# What a small binder needs against the Symmachiella helix-turn-helix domain protein

The target is a helix-turn-helix domain protein from Symmachiella, or one domain of it. The binder is a 63-residue miniprotein.

Target sequence: MKTYEFTLFIDGMTESTDEFANAMFEAGCDDGTCGSSCGRVFIAFDREADSFLEAVLSAISDVHRGGYQVWRIDEADQVTQSDIARRLSVSRQMVHQYVSGQRGPGDFPPPMSDTKSGQKLWSWGEVAEWLHVNNFLDEEIVEQSSIINVINSFLSIRREEGLKPQLVKTIRKAVLS

Starting binder: MEREWDFRFLRAVMQRLFDRHYAGSFSPEEREEFLRIAAGSNAERFRKARREVREKFRERLRQ

Everything below, structures and binding outcomes alike, is computed; nothing has been measured in a lab.

The target site combines a helix (D18 to E26), a loop with acidic D30 and D31, and strands carrying T33, C34, F42, A44, D46 and E48. The binder meets it with an N-terminal loop (E2 to D6), helix 1 (R8 to H21) and helix 3 (R47 to R58). In the starting model, W5 sits on target T33, F42 and A44, F9 on D18 and A21, and L17 on F25 and D30. Several arginines face target acids. Each round tries swaps on the running best, which changes only when a variant is predicted to beat it.

## R8G and R50L

Round 1 makes one swap at the start of helix 1 and one in helix 3. Predicted affinity annotation (R8G, R50L): a steep decline from the running best, which stays as it was. Binder R8 bonds to the backbone of target S16. R50 does much more: it reaches the backbone of D30, D31 and G32, bonds to T33 and pairs with D46. The model no longer places either new residue reliably. Leucine can't replace arginine's charge or hydrogen bonds, a likely factor, though the two swaps can't be separated.

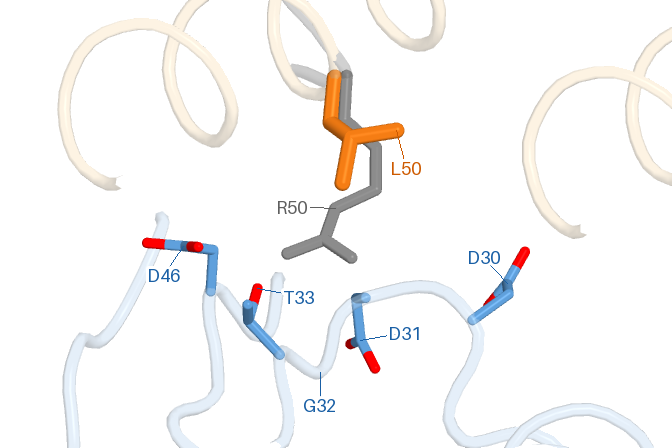
Close-up of R50L laid onto the earlier design's pose, with the old side chain gray, the new one orange and target residues D30, D31, G32, T33 and D46 blue. Throughout, dashed lines are the polar contacts of just the one model drawn; the discussion ignores those that don't recur across predictions.

## R47T

Round 2 changes one helix 3 residue. As a result of R47T, predicted affinity drops sharply, and the swap is dropped. Binder R47 lies against target T33 and D46, forms a salt bridge with D46 and bonds to the backbone of F45. With threonine there, the modelled interface loses its definition. Threonine is short and uncharged, so it can't pair with D46, which probably matters here. With only one swap, the loss belongs to this position.

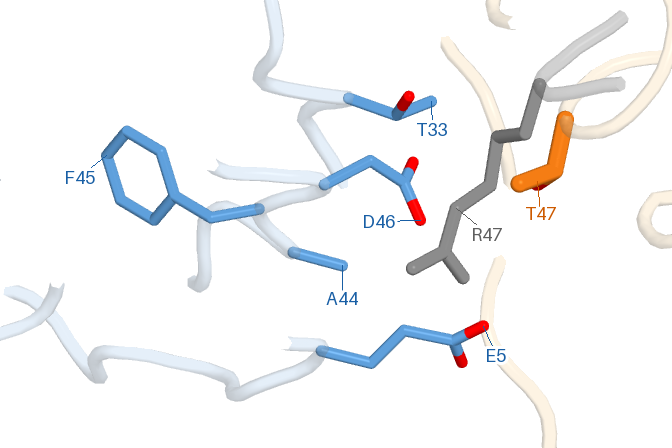
Close-up of R47T laid onto the earlier design's pose, with target residues E5, T33, A44, F45 and D46.

## D6A and L17I

Round 3 pairs a loop swap with one in helix 1. The D6A, L17I variant is predicted to lose a great deal of affinity for the target, so the running best stands. Binder D6 bonds to target S16, touches S16 and C34, and shares a backbone-to-backbone bond with C34. L17 rests on F25 and D30. Neither replacement gets a trustworthy placement. Alanine has no polar group to bond S16, which may contribute, but this round alone can't divide the blame.

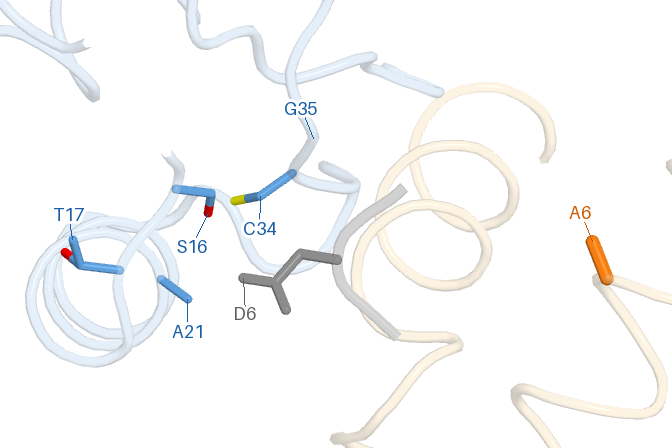
Close-up of D6A laid onto the earlier design's pose, with target residues S16, T17, A21, C34 and G35.

## W5V, R50L and R58Y

Round 4 touches the loop once and helix 3 twice. W5V, R50L and R58Y on the binder: predicted binding far down vs. the running best, which is kept. W5 covers target T33, F42 and A44; R50 holds the D30 to T33 stretch and D46; R58 pairs with E48. None of these contacts can be confirmed in the variant. The swaps remove a large aromatic surface and two positive charges, a plausible cause as a group.

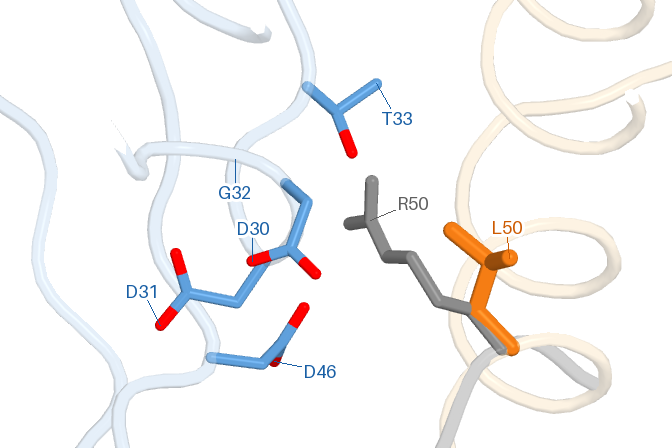
Close-up of R50L laid onto the earlier design's pose, with target residues D30, D31, G32, T33 and D46.

## R20K and R50D

Round 5 keeps the charge at one position and reverses it at another. Predicted affinity annotation (R20K, R50D): a large decline from the running best, so neither swap is carried on. R20, in helix 1, pairs with target E26. R50 faces D30, D31 and D46. The variant yields no dependable interface. Aspartate would put a negative charge beside target acids, so repulsion is a reasonable suspicion, while lysine could still pair with E26. The round doesn't test them apart.

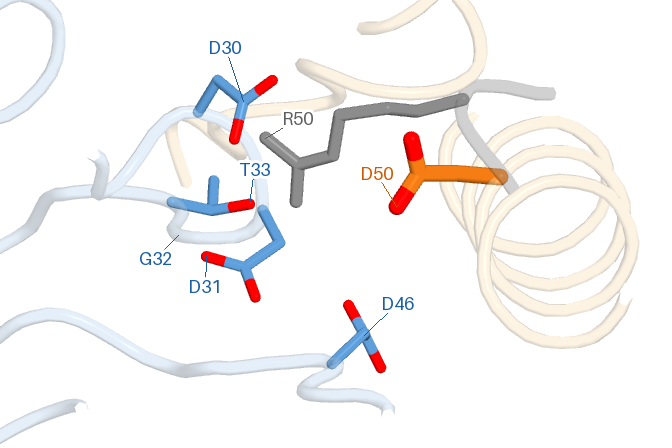
Close-up of R50D laid onto the earlier design's pose, with target residues D30, D31, G32, T33 and D46.

## L17E and R50M

Round 6 swaps a greasy residue for an acid and an arginine for methionine. As a result of L17E and R50M, predicted affinity falls heavily, and the running best is unchanged. L17 sits on target F25 and D30, and R50 on the acidic loop and D46. Both contact sets become uncertain. Glutamate near D30 and the loss of R50's charge both look unfavorable, but their shares are unknown.

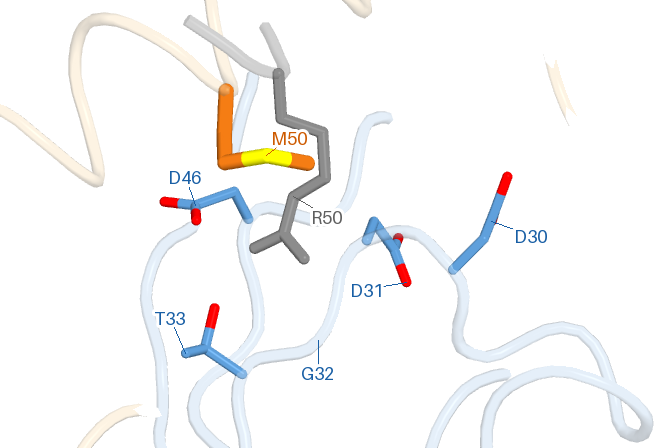
Close-up of R50M laid onto the earlier design's pose, with target residues D30, D31, G32, T33 and D46.

## E2D, R3L and F9H

Round 7 makes two loop swaps and one in helix 1. The E2D, R3L, F9H variant is predicted to lose much of its affinity for the target and is set aside. The backbone of E2 bonds to target S37. R3 bonds to T7, lies on T7 and F42, and pairs with D74. F9 packs against D18 and A21. The variant's contacts can't be read with confidence. R3L removes the charge that meets D74, one possible contributor among three.

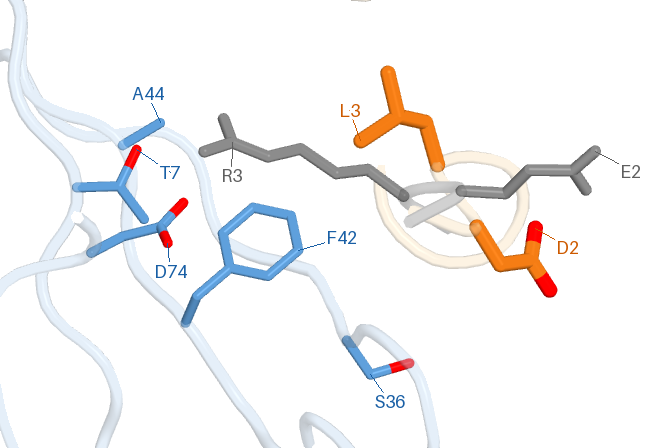
Close-up of R3L and E2D laid onto the earlier design's pose, with target residues T7, S36, F42, A44 and D74.

## L17F and R47Q

Round 8 enlarges L17 and takes the charge off R47. L17F and R47Q on the binder: predicted binding strongly down vs. the running best, which remains in place. L17 touches target F25 and D30; R47 pairs with D46 and bonds to the backbone of F45. Neither new side chain settles into a convincing position. Glutamine is polar but can't form the salt bridge with D46, in line with the loss seen for R47T. Whether L17F also hurts is unclear.

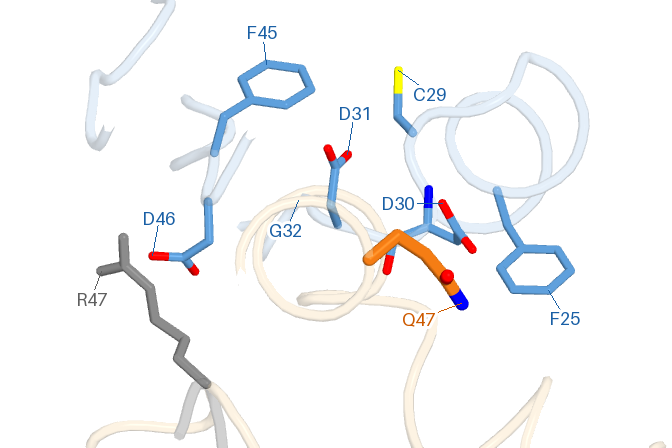
Close-up of R47Q laid onto the earlier design's pose, with target residues F25, C29, D30, D31, G32, F45 and D46.

## A12I, V13M and S41G

Round 9 makes two swaps in helix 1 and one in a loop. Predicted affinity annotation (A12I, V13M, S41G): an improvement over the running best, and all three are carried forward. A12 had no steady contact, whereas I12 packs on target D18 and A21. V13 touched only F25; M13 reaches M24, F25, C29 and D30. F9 also shifts, leaving D18 and gaining F20, M24 and C34. More nonpolar surface probably helps, but the gain belongs to the set. Residue 41 has no steady contact either way.

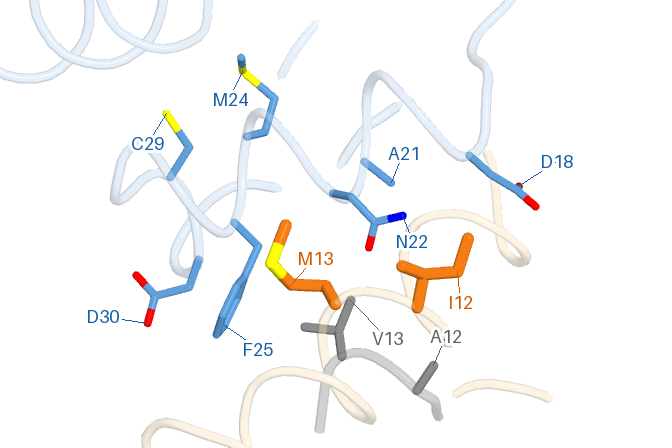
Close-up of V13M and A12I, with target residues D18, A21, N22, M24, F25, C29 and D30.

## E4H

Round 10 changes one loop residue. As a result of E4H, predicted affinity increases, and H4 joins the running best. Residue 4 keeps the same backbone-to-backbone bond with target S36, so its own contact doesn't explain the gain. Nearby, the E2 backbone bond to S37 and R3's packing on T7 appear in the new model. Removing a negative charge may suit this acid-rich target, but that is only a guess.

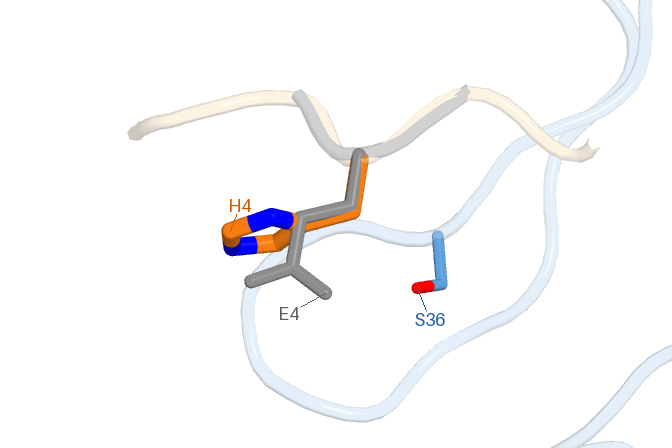
Close-up of E4H, with target residue S36.

## H21K and L61A

Round 11 makes swaps at the end of helix 1 and far along helix 3. The H21K, L61A variant is predicted to gain affinity for the target, and both swaps are kept. H21 lies on target F25 in the running best; K21 forms a salt bridge with D30 instead. R16 loses a salt bridge with E26. A positive charge beside D30 is the likeliest help, though L61A, with no steady contact before or after, can't be excluded.

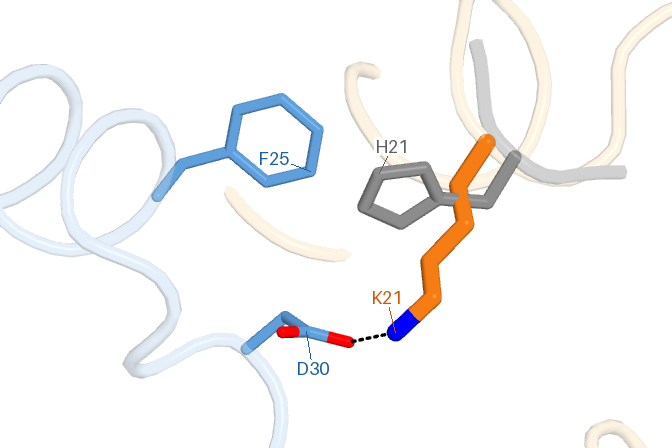
Close-up of H21K, with target residues F25 and D30.

## R11V

Round 12 changes one helix 1 residue. R11V on the binder: predicted binding flat vs. the running best, so the swap isn't adopted. Neither R11 nor V11 has a steady target contact, which fits the lack of change. Arginine seems to earn its place here only where it meets something.

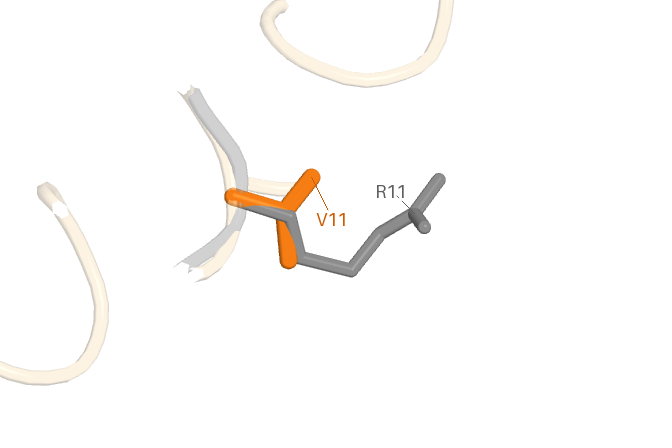
Close-up of R11V, where no target residue is close enough to be drawn.

## L10F and F18L

Round 13 makes two swaps within helix 1. Predicted affinity annotation (L10F, F18L): an improvement over the running best, and the pair is carried forward. F10 packs on target T33, as L10 did, and residue 18 has no steady contact in either version. Around them, W5 gains C34, and F9 gains G32 and T33. The larger aromatic ring at 10 may favor this closer packing, but the swaps aren't separated.

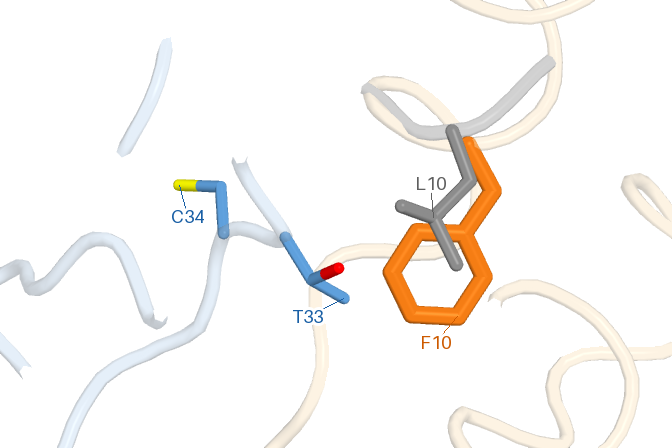
Close-up of L10F, with target residues T33 and C34.

## F9L, R20P and R47F

Round 14 makes two swaps in helix 1 and one in helix 3. As a result of F9L, R20P and R47F, predicted affinity decreases drastically, and the running best holds its place. F9 now touches target F20, A21, M24, G32, T33 and C34; R20 lies on F25 and pairs with E26; R47 pairs with E5 and D46. The variant's interface can't be resolved. Two positive charges facing acids disappear, and proline tends to disrupt helices, so several causes are possible.

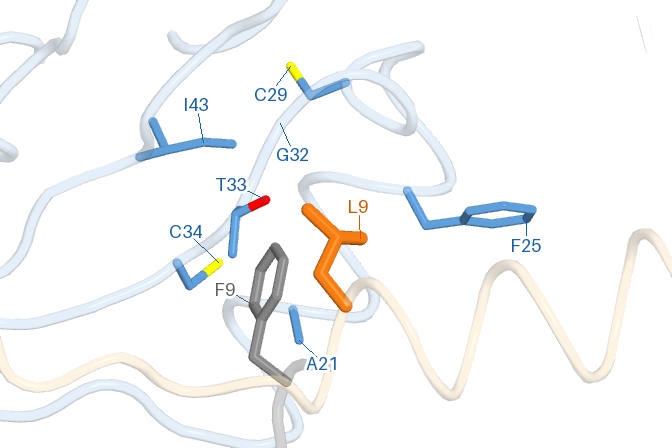
Close-up of F9L laid onto the earlier design's pose, with target residues A21, F25, C29, G32, T33, C34 and I43.

## M13Y, K21R and R54S

Round 15 spreads three swaps over helices 1 and 3. The M13Y, K21R, R54S variant is predicted to keep the affinity of the running best, so it isn't adopted. Y13 still covers target F25 and D30, adds A21, and bonds to the backbone of A21 and F25. R21 keeps the salt bridge with D30. S54 replaces a salt bridge to E48 with a hydrogen bond. Meanwhile, F9 loses F20 and M24, and W5 loses C34. Gains and losses may simply offset.

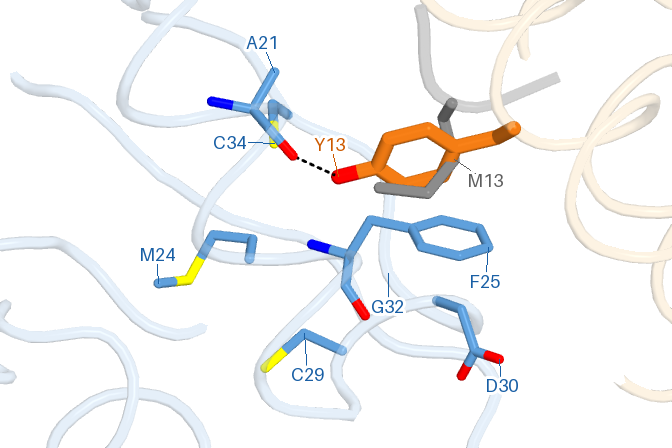
Close-up of M13Y, with target residues A21, M24, F25, C29, D30, G32 and C34.

## F10I, R50Y and R54V

Round 16 makes one swap in helix 1 and two in helix 3. F10I, R50Y and R54V on the binder: predicted binding down vs. the running best, which stays. I10 still packs on target T33. Y50 keeps a bond to D30 and contact with D30 and D31, but loses G32, T33 and the salt bridge with D46. V54 loses E48. Fewer charge pairs with the acids is the likely reason, shared between the two helix 3 swaps.

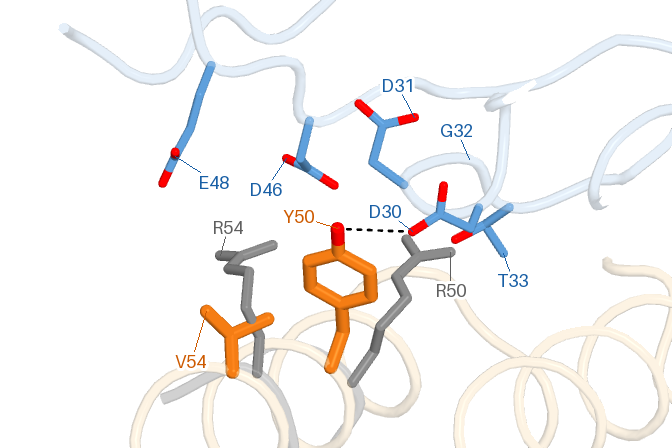
Close-up of R50Y and R54V, with target residues D30, D31, G32, T33, D46 and E48.

## L17I

Round 17 tests L17I by itself. Predicted affinity annotation (L17I): no departure from the running best, which is retained. I17 packs on target F25 and D30 just as L17 does, and the two side chains are alike in size and greasiness. This makes D6A the stronger suspect in the earlier D6A and L17I pair, although the background has since changed.

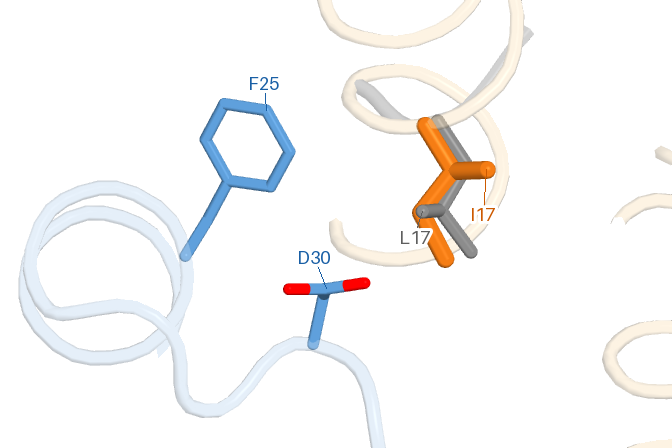
Close-up of L17I, with target residues F25 and D30.

## R8G, M13I and R16K

Round 18 makes three swaps along helix 1. As a result of R8G, M13I and R16K, predicted affinity holds, and the running best is left alone. G8 gives up a salt bridge with target D18. I13 still covers F25 and D30. K16 loses the hydrogen bond to N22 but touches N22 and F25. The remaining contacts seem enough to absorb these losses.

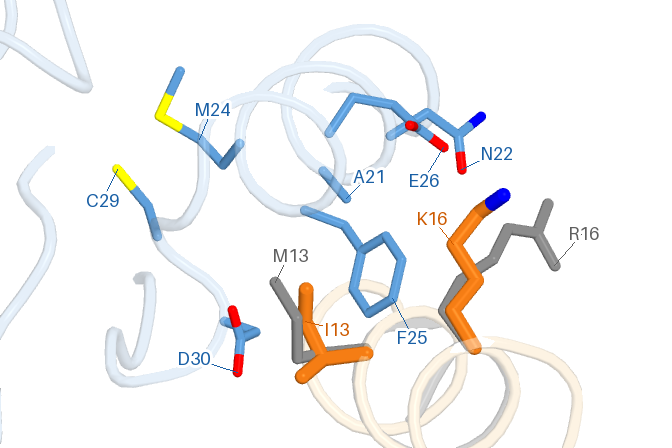
Close-up of M13I and R16K, with target residues A21, N22, M24, F25, E26, C29 and D30.

## The overall best

The overall best is the variant from round 13, carrying A12I, V13M, S41G, E4H, H21K, L61A, L10F and F18L. It is predicted to bind far better than the start, with a confidently modelled interface.

Final binder: MERHWDFRFFRIMMQRLLDRKYAGSFSPEEREEFLRIAAGGNAERFRKARREVREKFRERARQ

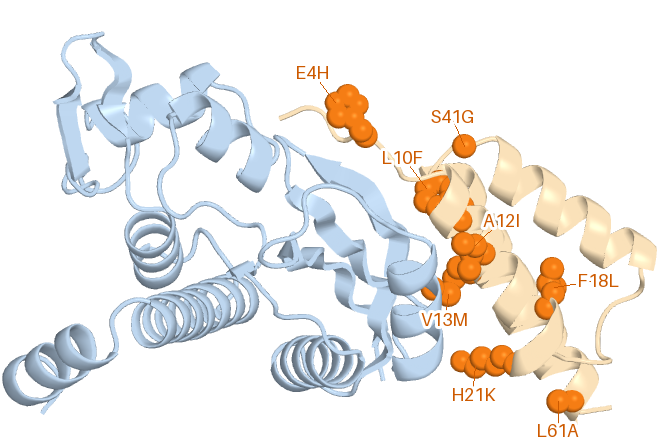
The whole final complex, with the target pale blue, the binder pale orange and the side chains that differ from the start shown as orange spheres.

## What this target wants from a binder

The predictions favor arginine at 47, facing target E5 and D46. R47T alone is costly, and the other swaps there, Q and F, fall in rounds that also fail badly. Arginine at 50 looks just as important, spanning D30 to T33 and D46. Every round that replaces it loses, whether with L, M, D or Y, but always alongside other swaps.

Along helix 1, the target's F25 and its neighbors favor nonpolar cover. At 17, leucine and isoleucine are interchangeable; glutamate and phenylalanine appear only in failed combinations. At 13, methionine, isoleucine and tyrosine all appear workable. Isoleucine at 12 and phenylalanine at 10 arrive in winning sets, so they are promising rather than proven. Phenylalanine at 9 fills the pocket around A21 and C34, and both rounds that replace it fail, again with company. A positive charge at 21 suits D30, as lysine or arginine.

In the loop, W5, D6 and R3 are best kept, though none is tested alone. Histidine at 4 is the one gain there that a single swap isolates. Positions 8, 16 and 54 look more tolerant, given the rounds that hold steady without their original side chains.

What to avoid, on these predictions, is stripping positive charge from 47 and 50, or placing acids next to D30, D31 and D46.